Editing a nanobody against a bacterial pyridoxamine 5'-phosphate oxidase family protein

The target, a pyridoxamine 5'-phosphate oxidase family protein: MIIVEKAGELIAKSSEITLASINENGYPRICVLSKTKSEGIRKLWVSTGTNSVKVRHFIENPKASACICIDGNSITLLGRVSIMQDPIIKKEMWLDWFINHYSGGIDDPNYCILEFETIEATLWIDGEFVTVGGDQI

The starting nanobody, numbered sequentially rather than by an antibody scheme: QVQLQESGGGLVQAGGSLRLSCVASGRTSGITQIVWFRQAPGKERKFVAAINGSLILYAESVKGRFTISRDNAKNTVHLQMNSLKPEDTAVYYCHSRGSRGLPDYWGKGTQVTVSS

Predicted structure:
């Protein structure tokens, strides 16, 4: 679908996403995270601290929502988060400026990558509104 | 497909110890995390502990008493439960989480009963 391809392009040019996790009491908690990579609307990768509140939430409950708002457009994703400990993935996602936050480099125990996998997307792009899931993702 | 088998449950007096095991078999390569949950009669299933690589998390109610560990050679995750209390009485479930298209799986559970 053309709108899904446009959404993927908008995500690709965004450096940050808003991500929601579910806390221990069932309330959503929202934060902004640096996006390191995306594959269309299907998958997004973000960096965060291993000891952060959101990582603890995703360990207990992988259900998540992400939002990207750019150029008057809105992309809302429902999905799941996996915490990625694979050194190959952490090296792939590393950006040079991360050294300012993770002084141990790629091997810093506080350097963590979250993989977001989309189940459903609601798109508001250039006046068009659609919700997609399954094979359309 | 993945199958999870719990073992090590039983009846123990308060203050005692039990060691639970969760053995994963089948197509396990996509499993990123093993989680222990427990469910007391009439209650919701509750998080106990999780292991994801070097990341380990415990519910506050079990910190300092329970220890989760992994034996990679045997595809087994253990839950060592010390200083058991009657409120620890529950069915304990092993739960696998995967990425890259692998679904979640639940074991059948193992009963832990702590008598006073």
């Amino acid at each position: 679908m053309i709108i899904v391809e446009k959404a993927g392009e908008l995500i690709a040019k965004s450096s940050e996403i808003t991500l929601a996790s579910i806390n221990e009491n069932g309330y959503p908690r929202i934060c902004v995270l640096s996006k390191t990579k995306s594959e269309g609307i299907r998958k997004l990768w973000v960096s965060t601290g291993t000891n952060s509140v959101k990582v603890r939430h995703f360990i207990e409950n992988p259900k998540a929502s992400a939002c990207i708002c750019i150029d008057g457009n809105s992309i809302t994703l429902l999905g799941r988060v996996s915490i990625m400990q694979d050194p190959i993935i952490k090296k792939e996602m590393w950006l040079d400026w991360f050294i300012n936050h993770y002084s141990g480099g790629i091997d810093d125990p506080n350097y963590c990558i979250l993989e977001f996998e989309t189940i459903e997307a609601t798109l508001w792009i250039d006046g068009e509104f659609v919700t997609v899931g399954g094979d359309q993702i | 497909q993945v199958q999870l088998q719990e073992s090590g449950g039983g009846l123990v007096q308060a203050g005692g110890s039990l060691r639970l095991s969760c053995v994963a078999s089948g197509r396990t390569s996509g499993i990123t995390q093993i989680v222990w949950f427990r469910q007391a009669p009439g209650k919701e299933r509750k998080f106990v502990a999780a292991i994801n690589g070097s990341l380990i998390l415990y519910a506050e109610s079990v910190k300092g008493r329970f220890t989760i560990s992994r034996d990679n050679a045997k595809n087994t995750v253990h839950l060592q439960m010390n200083s058991l209390k009657p409120e620890d009485t529950a069915v304990y479930y092993c739960h696998s989480r995967g990425s890259r298209g692998l679904p979640d799986y639940w074991g059948k559970g193992t009963q832990v009963t702590v008598s006073s």

All structures and binding effects here come from computation, not experiment.

We begin with N52Y/R97N/D104E. The binder's Asn52, in CDR2, hydrogen-bonds to the backbone of target Ile83. In CDR3, Arg97 hydrogen-bonds to the backbone of target Phe58, Ile59 and Glu60 and rests against Pro62, while Asp104 forms a salt bridge with target Arg80. Is this variant predicted to bind more strongly than the start?

Result: No, far more weakly, with no reliable placement on the target. Three polar anchors change together, so none can be singled out, though asparagine is probably too short to replace arginine.

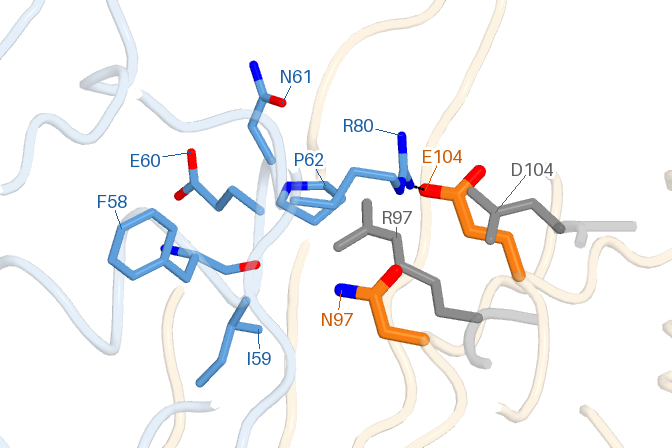
R97N and D104E near target Phe58 to Pro62 and Arg80, with old side chains gray, new ones orange and target residues blue. Throughout, dashed lines are the polar contacts of just the one model drawn; the text goes by what most predictions agree on, which may be fewer bonds.

The starting nanobody remains the working design, and N52T/G98V/R100G again replaces its Asn52. In CDR3, Gly98 grazes target Ser82, and Arg100 sits near the like-charged target Lys43. True or false: the modelled binder no longer binds as well.

Result: True, it is predicted to bind less well. Thr52 touches target Ile83 without the hydrogen bond, Val98 makes no lasting contact, and Gly100 only brushes target Lys43, Glu115 and Glu117. The lost bond may outweigh any relief from charge repulsion.

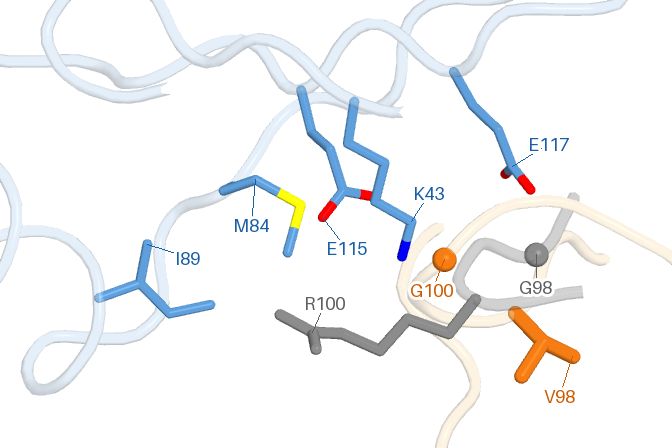
R100G and G98V near target Lys43, Met84, Glu115 and Glu117.

A50I/L57F/R100I also removes that arginine. In CDR2, Ala50 lightly touches target Ile59, and Leu57 lies against Arg56 and Ile59 of the same target helix. Do these edits reduce predicted affinity?

Result: Yes, greatly, and no dependable complex emerges. Enlarging two side chains beside target Ile59 may crowd it, although Ile100 could also be responsible.

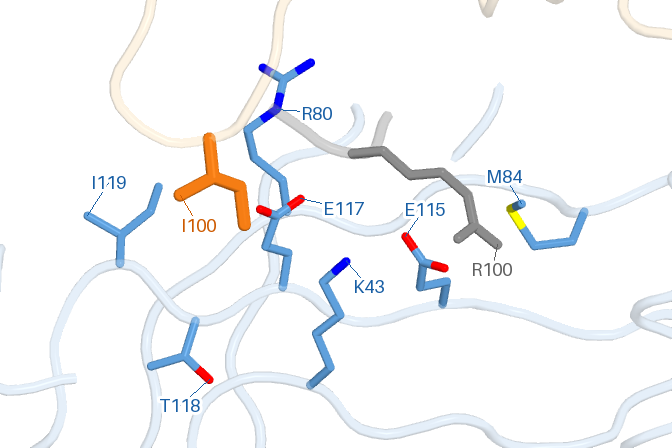
R100I near target Lys43, Glu115 and Glu117, with the variant laid onto the earlier design's pose.

L57E/R97D/G98H replaces the binder's two helix-binding residues, Leu57 and Arg97, and the glycine by target Ser82. What does it do to predicted affinity?

Result: It reduces it sharply, leaving the binding mode uncertain. Acids are plausibly poor partners for the target's hydrophobic Ile59 and backbone carbonyl oxygens, particularly with its Glu60 nearby.

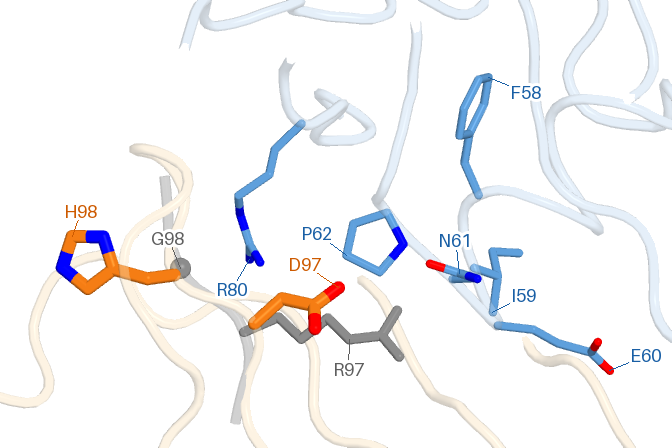
R97D and G98H near target Phe58 to Pro62 and Arg80, with the variant laid onto the earlier design's pose.

T32I/L57F/R100G changes Thr32 in CDR1, which has no stable target contact, along with Leu57 on the target helix and Arg100 by target Lys43. Does this do anything to modelled binding?

Result: Yes, it strengthens it, and this becomes the working design. Ile32 settles against target Ser82, Phe57 keeps the leucine's partners, and Gly100 removes a positive charge near target Lys43. The binder's Gln33 stops packing against target Ile59. Added nonpolar contact and reduced repulsion may both help. Phe57 and Gly100 each appeared in a losing variant, so their company evidently matters.

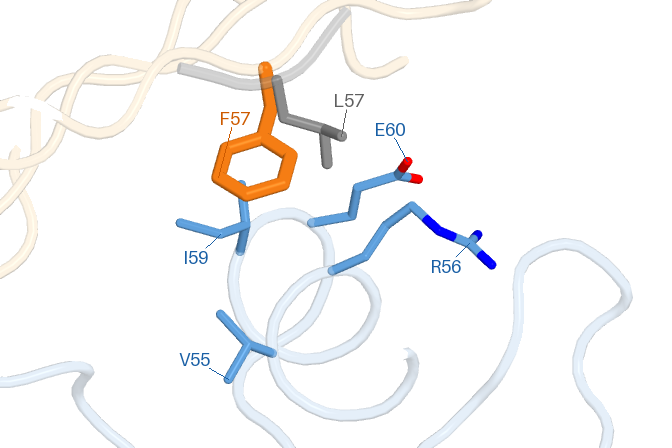
L57F near target Val55, Arg56, Ile59 and Glu60.

Now consider L55Y/S99K/G100Y. Leu55, in CDR2, lies against target Thr50 and Gln85. In CDR3, Ser99 skims target Met84 and Glu115, and Gly100 skims target Lys43, Glu115 and Glu117. Would this hurt the binder's predicted grip?

Result: Yes, severely, and no convincing docking remains. All three side chains grow, perhaps beyond the room available.

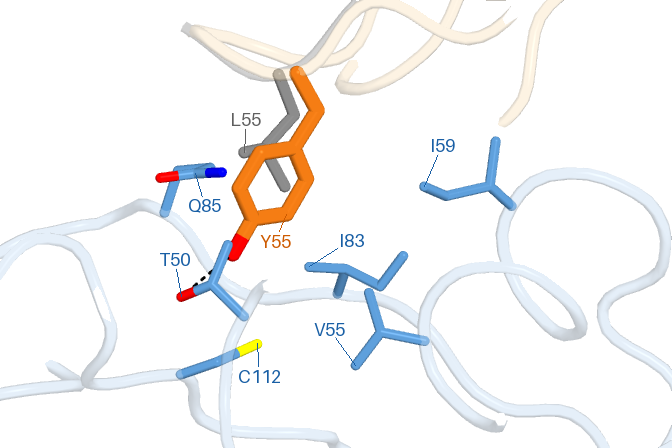
L55Y near target Thr50, Val55, Ile83 and Gln85.

S54G/R97T/G100R alters CDR2's Ser54, in slight contact with target Gln85, and Arg97, now bonded to the backbone of target Ile59 and Glu60. It also restores arginine at Gly100, by target Lys43. Is it predicted to bind more strongly than the working design?

Result: No, far more weakly, without a trustworthy pose. Threonine probably cannot span the gap that Arg97 does, and the repulsion may return.

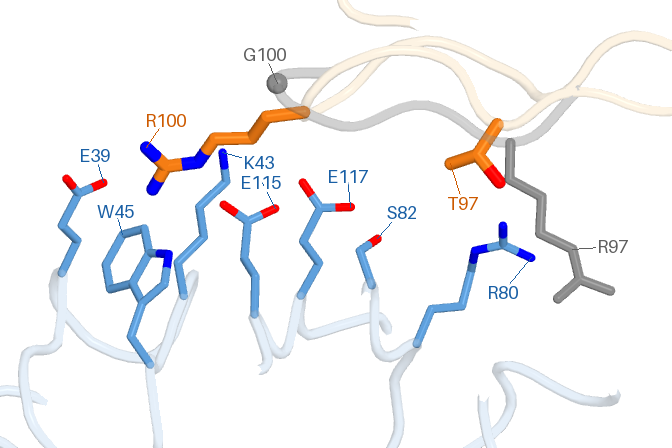
R97T and G100R near target Lys43, Arg80, Glu115 and Glu117, with the variant laid onto the earlier design's pose.

L55H/R97V/G98L replaces the binder's leucine against target Thr50 and Gln85, its backbone-binding arginine, and its glycine by target Ser82. True or false: predicted binding falls below the working design's.

Result: True, by a wide margin, and the binder's position is unresolved. Valine's side chain cannot donate hydrogen bonds, a likely cost, though the other edits may contribute.

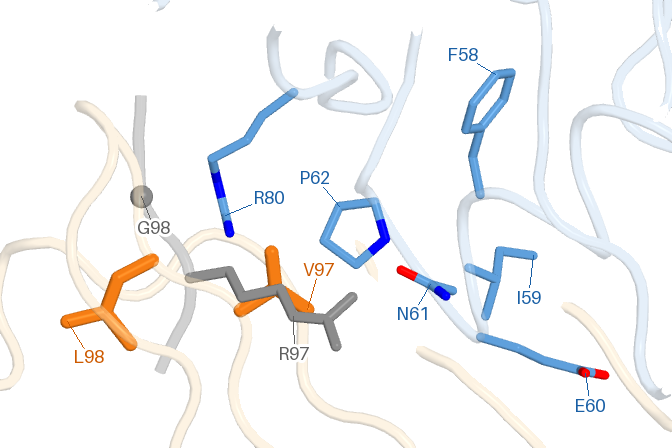
R97V and G98L near target Phe58 to Pro62 and Arg80.

G98S changes only the binder's glycine that grazes target Ser82. Does it reduce predicted affinity?

Result: No, it raises it, and Ser98 joins the working design. The serine only brushes target Arg80 and Ser82, which hardly explains the gain. It may steady CDR3, since serine allows fewer backbone conformations than glycine.

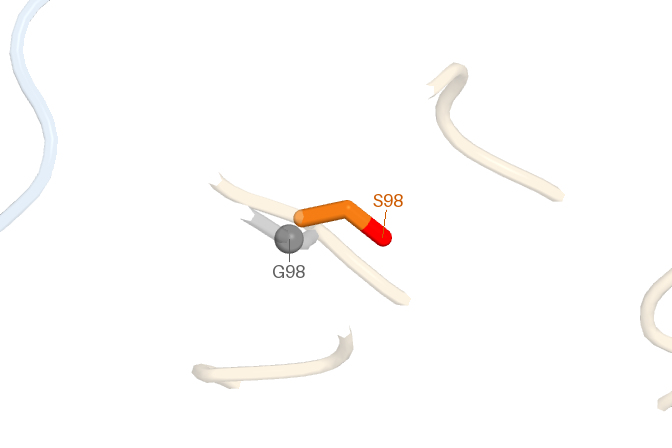
G98S, with no target residue close enough to be drawn.

G53S/S99G/G101F comes next. CDR2's Gly53 lightly touches target Gln85. In CDR3, Ser99 now rests on target Met84, and the backbone of Gly101 hydrogen-bonds to target Glu117. What happens to predicted affinity?

Result: It drops steeply, and no credible complex forms. Moving the glycines may reshape both loops, and phenylalanine could obstruct the close approach to target Glu117.

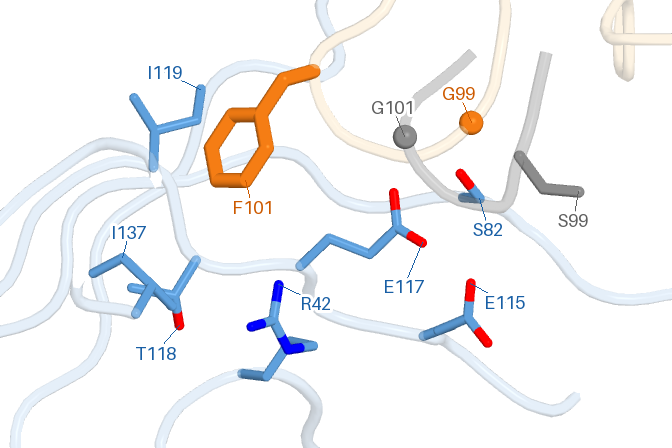
G101F and S99G near target Arg42, Ser82, Glu115 and Glu117.

S54D/S98G/G100R replaces the binder's Ser54, now hydrogen-bonded to target Gln85, and reverts Ser98, by target Arg80 and Ser82, and Gly100, by target Lys43. Does modelled binding change at all?

Result: Yes, it weakens. Asp54 only grazes target Gln85, Gly98 grazes target Ser82, and Arg100 reaches target Ile89. The binder's Gly101 also loses its bond to target Glu117. The new contact apparently cannot make up for the lost hydrogen bonds.

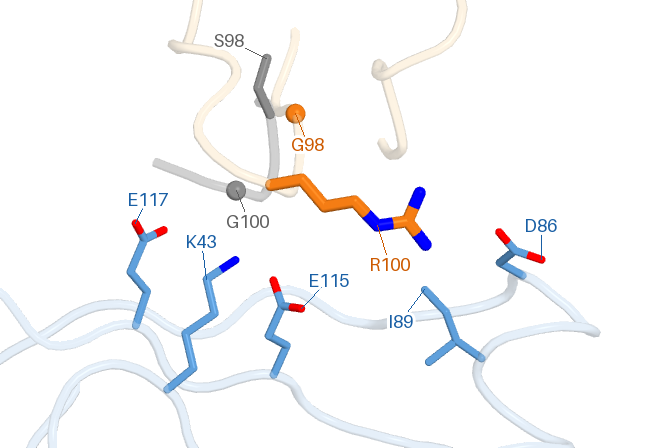
G100R and S98G near target Lys43, Ile89, Glu115 and Glu117.

F57V/G100L/G101R shrinks the binder's Phe57, which lies on target Ile59, and enlarges both glycines near target Glu117. Would it hurt the predicted grip?

Result: Yes, badly, despite new contacts. Val57 meets target Arg56 and Ile59, and Leu100 skims target Glu117. Arg101 forms a salt bridge with that glutamate but approaches the like-charged target Arg42. The binder's Gln33 regains contact with target Ile59, and its Asn52 bonds to target Gln85. The contacts do not fully explain the loss, though repulsion and loop strain are candidates.

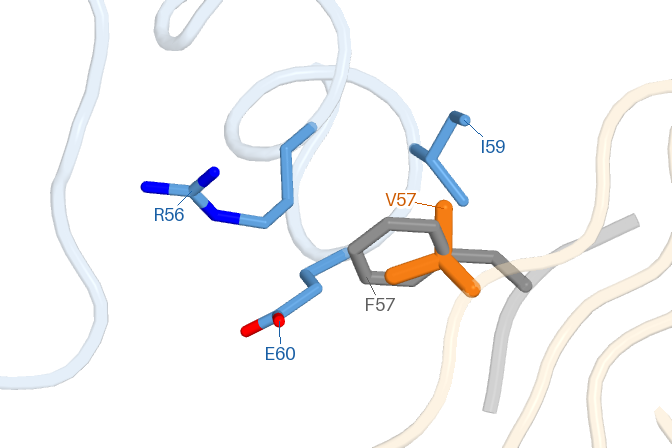
F57V near target Arg56, Ile59 and Glu60.

I32P/R97P/G101L alters the binder's Ile32 on target Ser82, Arg97 on the target helix, and Gly101 at target Glu117. Is this a stronger predicted binder?

Result: No, a far weaker one, with no settled orientation. Proline cannot supply arginine's hydrogen bonds and may distort both loops. Every replacement of Arg97 so far has fared very poorly, though always alongside other edits.

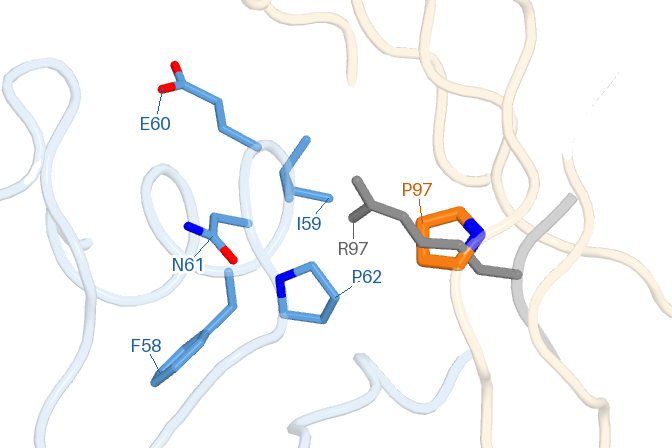
R97P near target Phe58 to Pro62.

N52T, this time alone, replaces the binder's asparagine bonded to the backbone of target Ile83. True or false: the modelled binder no longer binds as well as the working design.

Result: True, it is predicted to bind far less well. Thr52 touches target Ile83 but loses the bond. The binder's Gln33 also loses its bond to the backbone of target Ile59, and its Ser99 leaves target Met84. Asparagine's longer reach seems to help seat the wider interface.

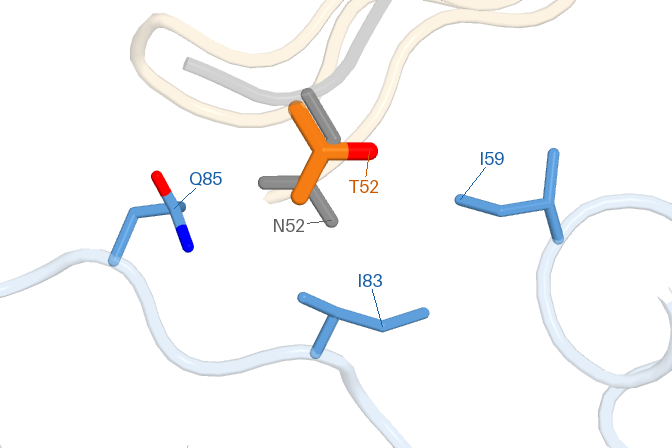
N52T near target Ile59, Ile83 and Gln85.

F57M/G101P/D104L replaces the binder's ring on target Ile59, its glycine bonded to target Glu117, and its aspartate paired with target Arg80. Does it reduce predicted affinity?

Result: Yes, drastically, and the complex cannot be modelled with confidence. Proline has no backbone NH to offer a glutamate and leucine cannot form a salt bridge, so either could contribute.

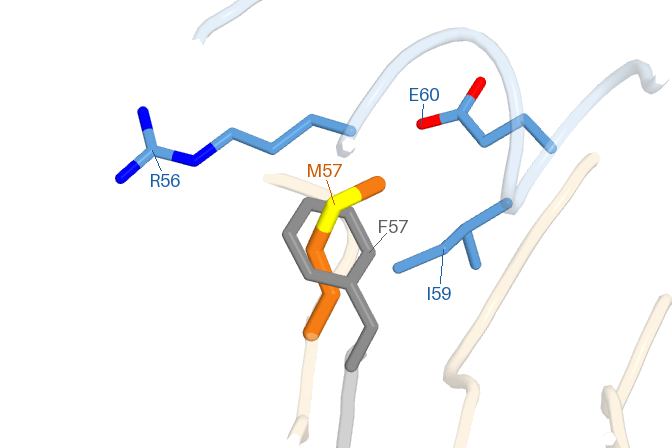
F57M near target Arg56, Ile59 and Glu60.

Q33M replaces only CDR1's Gln33, which hydrogen-bonds to the backbone of target Ile59. What does that do to predicted affinity?

Result: It leaves it about the same, and the working design is unchanged. Met33 presses against target Ile59, while the binder's Ser99 loses contact with target Met84. Hydrophobic contact seems roughly to repay what is lost.

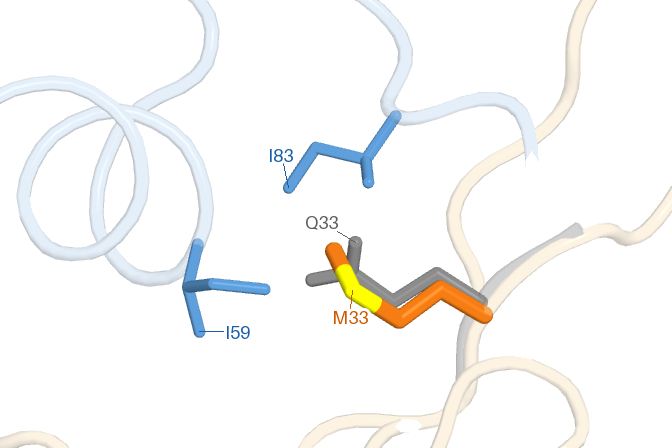
Q33M near target Ile59 and Ile83.

Q33M/A50P/S99T repeats that edit and also changes the binder's Ala50, grazing target Ile59, and Ser99, resting on target Met84. Does this do anything to modelled binding?

Result: Yes, it strengthens it, and all three edits are kept. Pro50 lies against target Ile59, Met33 meets target Ile83, and Thr99 hydrogen-bonds to target Glu115 and Glu117. In the framework, Phe37 gains contact with target Glu60, Phe47 reaches target Arg56, and Lys46 bonds to the backbone of target Glu24. Since Q33M alone was neutral, the gain probably needs one or both of its companions, which may seat the binder more snugly.

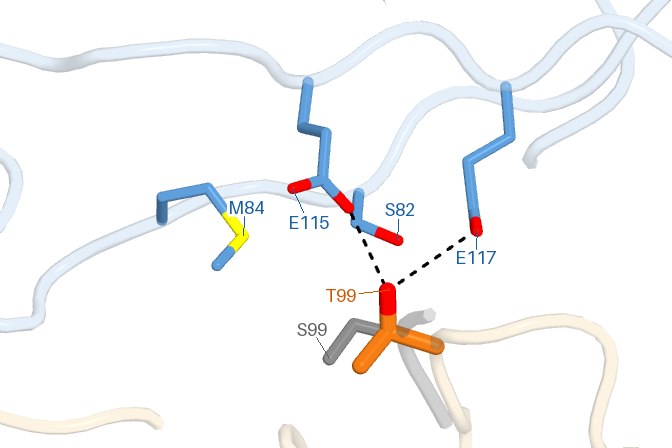
S99T near target Ser82, Met84, Glu115 and Glu117.

This variant is the best overall. It carries T32I/Q33M/A50P/L57F/G98S/S99T/R100G, has a confidently modelled interface, and is predicted to bind far better than the start.

Its sequence: QVQLQESGGGLVQAGGSLRLSCVASGRTSGIIMIVWFRQAPGKERKFVAPINGSLIFYAESVKGRFTISRDNAKNTVHLQMNSLKPEDTAVYYCHSRSTGGLPDYWGKGTQVTVSS

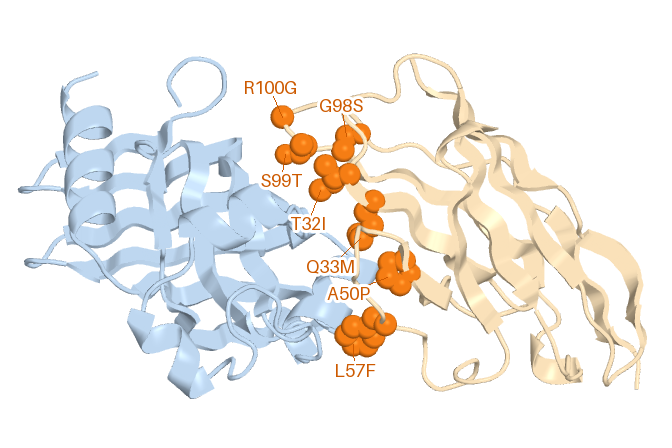
The final complex, with the target pale blue, the binder pale orange and the side chains that differ from the start as orange spheres.

What, then, does this target want? At its helix around Ile59, the predictions favor nonpolar binder residues, namely Phe47, Pro50 and Phe57, with the long hydrogen-bond donor Arg97 reaching the target backbone. Along the target's Ser82 to Gln85, they favor hydrophobic Ile32, Met33 and Leu55 beside polar Asn52 and Ser54. Single edits support asparagine at binder position 52 and serine at 98, whereas the other preferences rest on combined edits and modelled contacts.

Near the target's Glu115 and Glu117, the predictions favor a compact CDR3, with a hydroxyl at 99 and glycines at 100 and 101, while the binder's Asp104 pairs with target Arg80. They disfavor shortening Asn52 or Arg97, adding bulk at binder positions 98 to 101 beyond a small serine or threonine, and placing positive charge beside the target's Arg42 and Lys43.